The target is a virion structural protein, or possibly one domain of it, from an unclassified tailed phage of the class Caudoviricetes. The binding site combines helical surfaces with a stretch of strand and loop.

Target sequence: MFASIKEWFRNHVRTIRIAKLEEKHRKDVKAFLDKIDKWGLTVRKGRVVGNAKDISISNDARVELEVEYKTIVWEHQQALKAL

Starting antibody Fv: VH: QVQLQQSGTELKKPGASVKISCKATGYYFEDYAMEWIKQRPGHGLEWIGEIRPYNGDTNYNENFKGKATFTANTSSNTVYMQLSSLTSEDSAVYYCARDDGLGTLAYWGQGTLVTVSA VL: DIVMTQSQKFMSTSVGDRVSVTCKASQNIDDDLAWYQEKPGQSPKTLIYSATIRNSGVPDRFTGSASGTDFTLTITNVQSEDLAEYFCQQYYSDPDTFGGGTKLEIK

This is the structural model for those sequences.
């Protein structure tokens, strides 16, 4: 346990920045899930699937939504990495 | 930092049940699915299923339906797995692991050994 | 269920060498494959996800690659701390399935 006072402050600032990134990520994911919920869709493991049986979506539209979701996740991971 | 702390070793008799806990710290608990993995010598790793603490949604491997039940307590940032009607086949190490949103198991608990013997 | 096959159960290598751990999927899984490292007495740790992307903090001597349903984890300049069991996981479809693991020994 040899952390300096300067290291303690640096870790505190980093913690605040992480919390802000997590809050942004939460909002981005929620906005996306709310958007597709209106169409009866949700995400499981990066794949866009129906909430209930008999939901139909074109393959092109599904792939586009999946790319959008994966981009949200990827950008969050990159932002955390850059801290 | 993300940490997953599991409950301790369990010794049980056949026919009993067990409830394993996994306490999460270092992230917003409701934002990520928690997955459960069984590790048994000679049988490798098996995915048991997942729970989303946000709304309590569960998704089980068909092989574990009726065996495993997941719950979450968002007040304590803890997920639970109950295994029912224990047999010797349930003797294993059980891991909780946090999903990264895409299905990759980014952070793992330390494991909980369950031993079932007469 | 998708079967993930790691045909080499044990491998032995030396510090500084190059070693490749292989994993074959029984069907197309796109790039939805992860590699994990389990060191003795420790929990598994994610090395690679999306078949080729290194997790944060993973040295660049660990590389993932794919050709069709054949996936490879390559370790260059092997270090003594790489003594571990390595296993793959597909997360393309439920249920997730894992390879049987490859134990890497450093001689």
């Amino acid at each position: 346990m040899f952390a300096s006072i300067k290291e303690w402050f640096r870790n505190h600032v980093r913690t605040i920045r992480i919390a802000k990134l997590e809050e942004k990520h939460r909002k981005d994911v929620k906005a996306f899930l709310d958007k597709i919920d209106k169409w009866g869709l949700t995400v499981r493991k990066g794949r866009v699937v129906g909430n209930a049986k008999d939901i139909s979506i074109s393959n092109d539209a599904r792939v586009e939504l999946e790319v959008e979701y994966k981009t949200i996740v990827w950008e969050h991971q990159q932002a955390l990495k850059a801290l | 930092q993300v940490q997953l702390q599991q409950s301790g070793t369990e010794l049980k008799k056949p026919g009993a049940s067990v409830k394993i806990s996994c306490k999460a710290t270092g992230y917003y608990f409701e934002d990520y699915a928690m997955e459960w993995i069984k590790q048994r010598p000679g049988h490798g790793l098996e995915w048991i299923g997942e729970i989303r603490p946000y709304n309590g949604d569960t998704n089980y491997n068909e092989n574990f339906k009726g065996k495993a039940t997941f719950t979450a307590n968002t007040s304590s940032n803890t997920v639970y797995m109950q295994l029912s009607s224990l047999t010797s086949e349930d003797s294993a190490v059980y891991y909780c692991a946090r999903d990264d949103g895409l299905g990759t198991l980014a952070y793992w608990g330390q494991g909980t050994l369950v031993t079932v013997s007469a | 269920d998708i079967v993930m096959t790691q045909s080499q159960k044990f491998m032995s290598t030396s510090v500084g060498d190059r070693v490749s751990v292989t994993c074959k999927a029984s069907q197309n899984i796109d790039d939805d494959l992860a590699w994990y490292q389990e060191k003795p007495g420790q929990s598994p740790k994610t090395l690679i996800y999306s078949a080729t992307i290194r997790n944060s903090g993973v040295p660049d001597r660990f590389t993932g690659s794919a050709s069709g349903t054949d996936f490879t984890l390559t370790i260059t300049n092997v270090q003594s701390e790489d003594l571990a069991e390595y296993f793959c996981q597909q997360y393309y479809s439920d249920p997730d399935t894992f390879g049987g693991g490859t134990k890497l020994e450093i001689k």

Numbering runs sequentially along each chain. Binder residues are marked VH or VL; unmarked residues are the target's. All structures and outcomes here are model predictions, untested by experiment. Each design is built on and compared with the reference, the best design up to that point.

## Design 1

Problem: The swap is R to E at VL position 54, a CDR-L2 residue with no steady target contact. Is the target predicted to be bound less tightly?

Solution: No, about as tightly in the model. The glutamate also finds no partner, so charge here probably matters little. The starting design remains the reference.

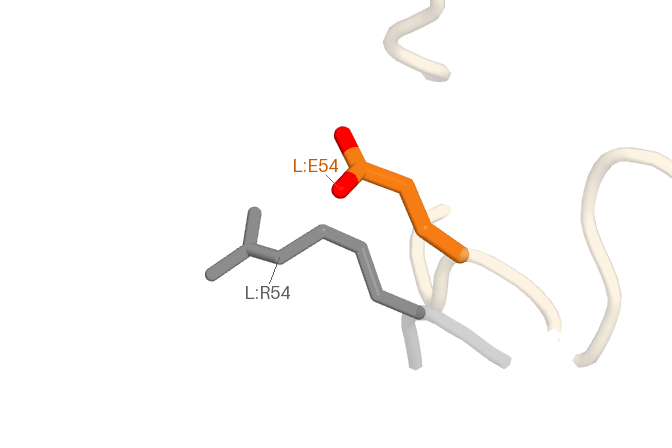
R to E at VL position 54, with the old side chain gray and the new orange; target residues, blue in the close-ups, are too distant to appear. Here and below, any dashes link polar atoms that lie close in one sampled model; the text counts only contacts that most of the models share.

## Design 2

Problem: The swaps are D to V at VH position 31 (CDR-H1), L to F at VH position 102 (CDR-H3) and D to G at VL position 30 (CDR-L1). VH D31 lies against R26 near like-charged E22, VH L102 rests on K70 and V73, and VL D30 grazes R47. Is this an upgrade for predicted binding?

Solution: No, it's a sideways move. The valine meets R26 and V29 and the phenylalanine additionally reaches W74, but the glycine and VL Y92 lose touch with R47. Gains and losses may cancel.

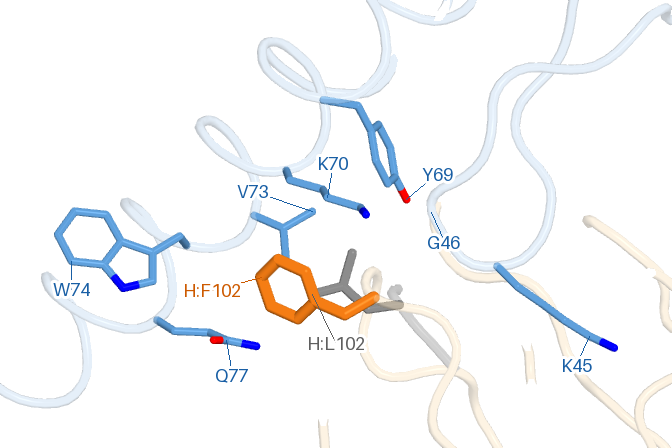
L to F at VH position 102, with K70, V73 and W74.

## Design 3

Problem: The swaps are Y to L at VH position 28, D to K at VL position 32 and D to S at VL position 96. The tyrosine lies against E22, while the aspartates form salt bridges with R47 and K45, respectively. Is the effect on predicted affinity positive, negative or null?

Solution: Null. The leucine still meets E22, both bridges vanish, and the lysine sits near like-charged K70. New contacts, VH G101 with Y69 and VL Y91 with K45, may compensate.

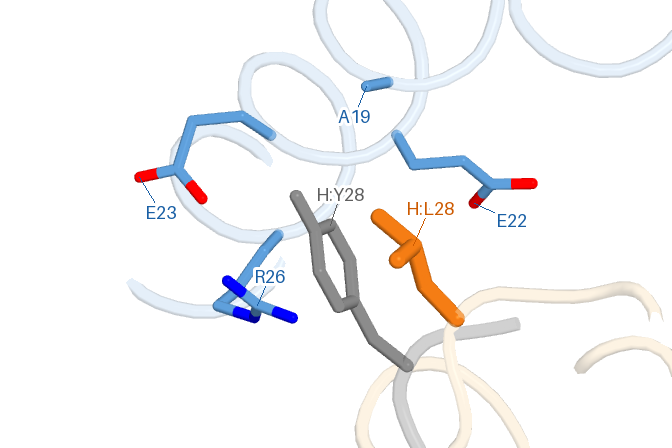
Y to L at VH position 28, with E22, E23 and R26.

## Design 4

Problem: VL S56, in CDR-L2, only brushes K81. Is binding predicted to be better with S to Q at position 56?

Solution: No, about the same in the model. Glutamine's extra length brings no firmer contact, suggesting a peripheral position.

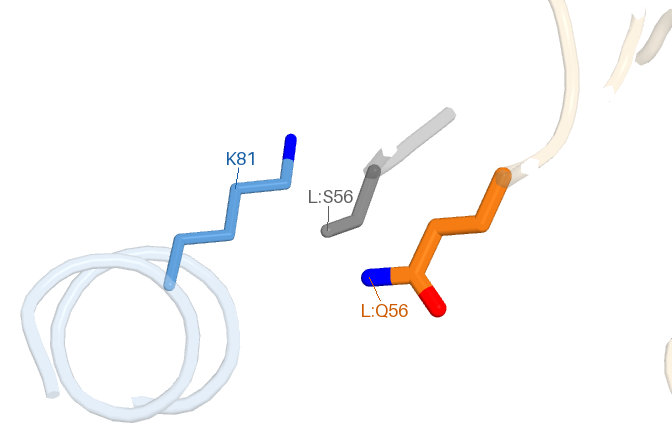
S to Q at VL position 56, with K81.

## Design 5

Problem: VH D57, in CDR-H2, has no lasting target contact. With D to K at position 57, is the binder expected to hold on as well as before?

Solution: Yes, and the prediction is even better. The lysine merely skims N51, but VH Y32 now leans on H25 and VH Y54 hydrogen-bonds to the D34 backbone. The benefit may be indirect, with the charge reversal helping the loop settle near acidic D34 and D37. This design becomes the reference.

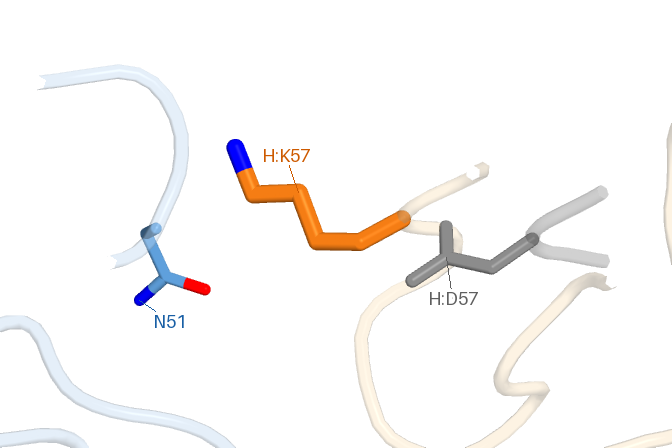
D to K at VH position 57, with N51.

## Design 6

Problem: VH D31 now touches V29 and remains near E22. Does D to V at position 31, alone, cost any predicted binding?

Solution: Yes, modelled binding falls. Valine removes the like-charge pairing and contacts R26 and V29, but VH Y54 loses its bond to the D34 backbone. A purely nonpolar side chain may seat less well on this largely charged helix.

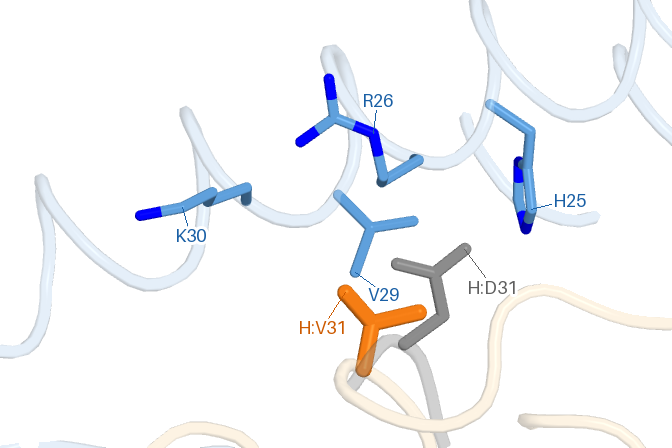
D to V at VH position 31, with R26 and V29.

## Design 7

Problem: Three VH swaps come together: D to V at position 31, N to S at position 59 and L to F at position 102. The old residues touch V29, R44, and K70 and V73, respectively. Is the target expected to be bound less tightly?

Solution: No, about equally tightly in the model. The serine hydrogen-bonds to R44, the valine meets R26 and V29, and the phenylalanine keeps leucine's partners. Since valine alone is unfavorable, the other swaps together seem to offset it. The reference stays.

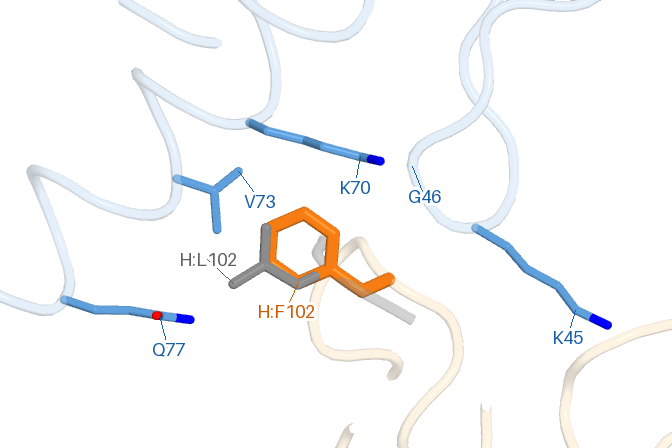
L to F at VH position 102, with K70 and V73.

## Design 8

Problem: VH N55, in CDR-H2, lightly touches D37, T42 and N51. Is N to H at position 55 an upgrade for predicted binding?

Solution: No, it's a downgrade. Histidine makes no stable contact, and hydrogen bonds disappear from VH Y32 to H25, VH R52 to V43 and VH Y54 to D34. The bulkier ring may displace the loop.

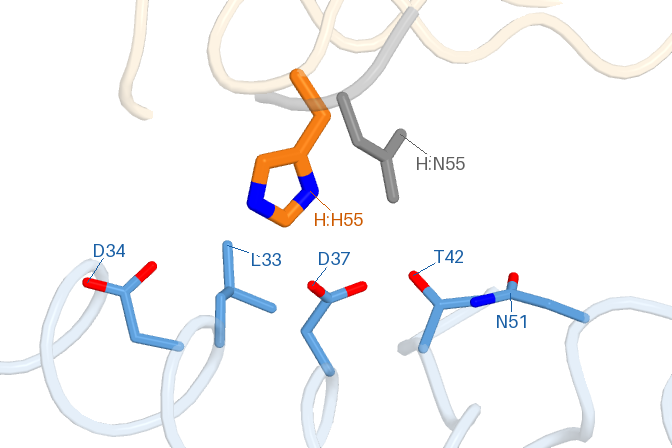
N to H at VH position 55, with D37, T42 and N51.

## Design 9

Problem: VH E35, in CDR-H1, just reaches K45. Is the effect of E to V at position 35 on computed affinity positive, negative or null?

Solution: Null. Valine falls short of the target, and VH R52 and VH Y54 lose their bonds to its backbone. VH G101 gains bonds to G46 and Y69, and VL D30 pairs with R47, perhaps evening the trade.

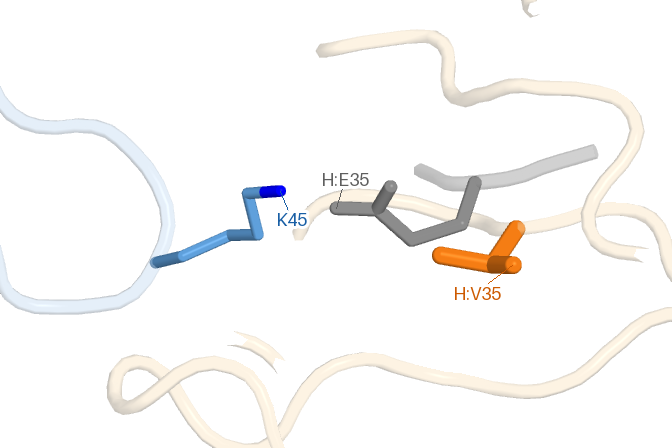
E to V at VH position 35, with K45.

## Design 10

Problem: VL D94, in CDR-L3, forms salt bridges with R44 and K45. Is binding predicted to be better with D to Y at position 94?

Solution: No, worse in the model. Tyrosine lies against R44 and hydrogen-bonds to it, while VH E35 pairs with K45 and VL D96 with R44. These apparently cannot replace a carboxylate serving both basic side chains.

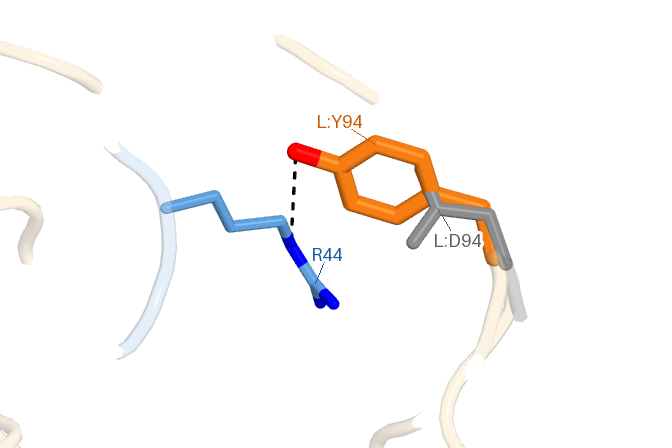
D to Y at VL position 94, with R44 and the old binder overlaid on the new pose.

## Design 11

Problem: The swaps are D to T at VH position 31, R to Q at VH position 52 and Y to S at VL position 91. The aspartate touches V29 near E22, the arginine bonds to the V43 backbone, and the tyrosine has no steady partner. Is the binder expected to hold on as well as before?

Solution: Yes, and even better by prediction. Threonine keeps V29, glutamine skims T42 through R44, and serine brushes K45. New hydrogen bonds join VH Y32 to E22, VH D100 to Q77 and VH G101 to G46. Removing charges near like-charged E22 and R44 may help, though this design cannot apportion credit. It becomes the reference.

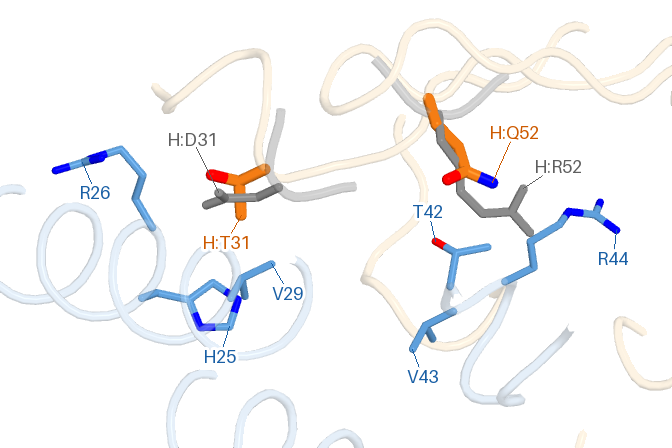
D to T at VH position 31 and R to Q at VH position 52, with V29, T42, V43 and R44.

## Design 12

Problem: VH Y54 rests on L33 and hydrogen-bonds to D34's backbone and side chain. Does Y to K at position 54 cost any predicted binding?

Solution: Yes, computed binding drops. Lysine only grazes L33 and forms no salt bridge with D34. This spot probably needs tyrosine's ring and hydroxyl more than a complementary charge.

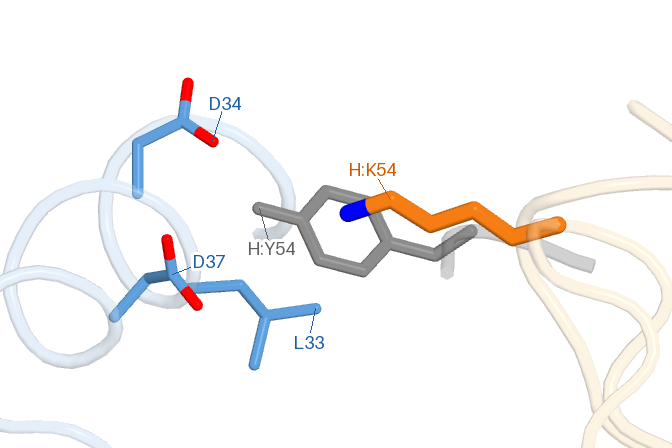
Y to K at VH position 54, with L33, D34 and D37.

## Design 13

Problem: VH T31 sits against V29. Is the target predicted to be bound less tightly after T to D at position 31?

Solution: Yes, less tightly in the model, despite a new salt bridge with R26. VH Y32 slips off H25, and VH Y54 loses its bond to the D34 backbone. This reversal isolates a benefit of threonine, which, being polar but uncharged, may suit the spot better than aspartate or valine.

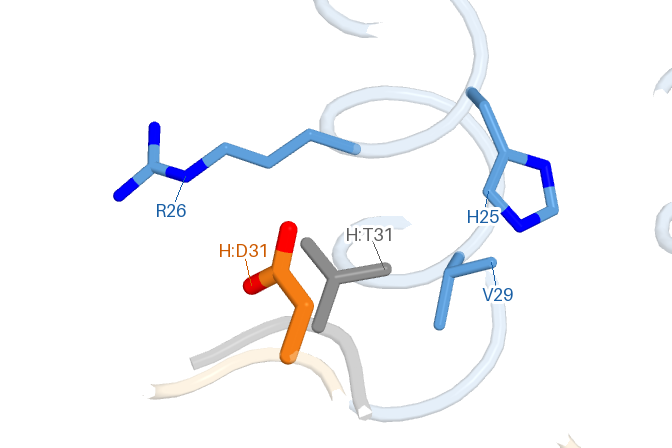
T to D at VH position 31, with H25, R26 and V29.

## Design 14

Problem: VH G101, in CDR-H3, hydrogen-bonds through its backbone to G46 and Y69. Is G to D at position 101 an upgrade for predicted binding?

Solution: No, it's a large downgrade. Aspartate still bonds to both and presses against Y69, but the VH Y54 bond to the D34 backbone and the VL D32 bridge to R47 are lost. A charged side chain in this close space may shift the whole binder.

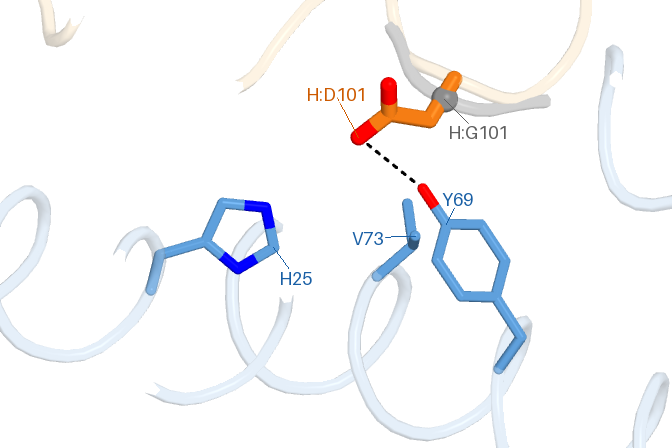
G to D at VH position 101, with H25, Y69 and V73.

## Design 15

Problem: VH N59, in CDR-H2, lies against R44. Is the effect of N to S at position 59, alone, on predicted affinity positive, negative or null?

Solution: Positive. Serine keeps that contact and adds a hydrogen bond to R44, while VH Q52 bonds to the V43 backbone. The shorter side chain probably lets the loop fit the strand more closely. This design becomes the reference.

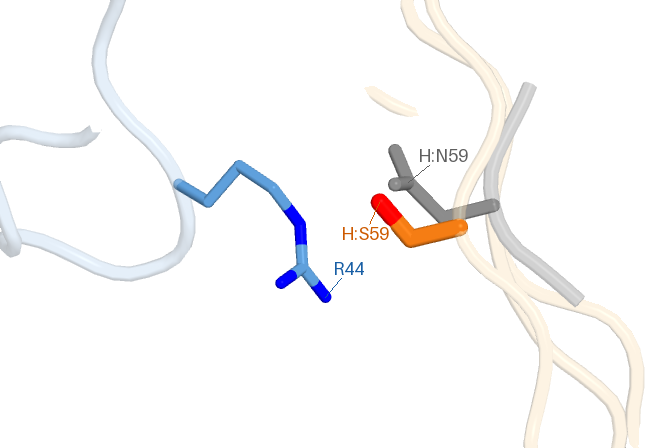
N to S at VH position 59, with R44.

## What the target wants

Design 15 is the best overall, with a confidently modelled interface and far better predicted binding than the start. It carries VH T31, Q52, K57 and S59, plus VL S91.

Final sequence: VH: QVQLQQSGTELKKPGASVKISCKATGYYFETYAMEWIKQRPGHGLEWIGEIQPYNGKTSYNENFKGKATFTANTSSNTVYMQLSSLTSEDSAVYYCARDDGLGTLAYWGQGTLVTVSA VL: DIVMTQSQKFMSTSVGDRVSVTCKASQNIDDDLAWYQEKPGQSPKTLIYSATIRNSGVPDRFTGSASGTDFTLTITNVQSEDLAEYFCQQSYSDPDTFGGGTKLEIK

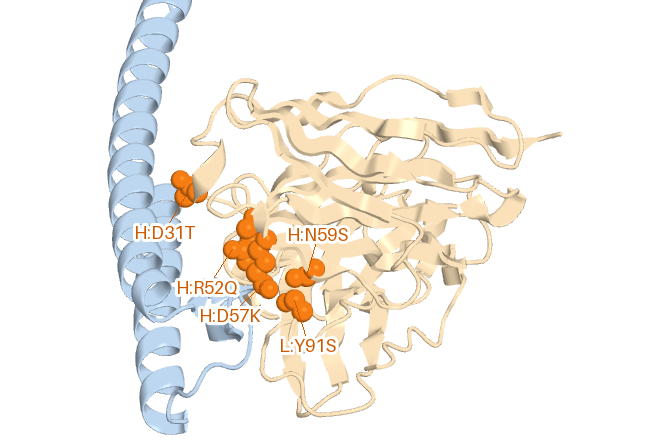
The final complex, with the target pale blue, the binder pale orange and the changed side chains as orange spheres.

The predictions favor acidic partners for R44 and K45, notably VL D94, supported by VH E35, VH E50 and VL D96. Along the strand from T42 to R44, they favor neutral hydrogen bonders such as VH Q52, N55 and S59, with lysine over aspartate at VH position 57. On the helices, they favor threonine at VH position 31 against V29 and tyrosine at VH position 54 against L33 and D34. VH G101 is best left as glycine beside G46 and Y69, while VH L102 covers K70 and V73.

The models argue against aspartate at VH position 101, aspartate or valine at VH position 31, lysine at VH position 54, histidine at VH position 55 and tyrosine at VL position 94. A new local contact is not enough if the surrounding hydrogen bonds suffer.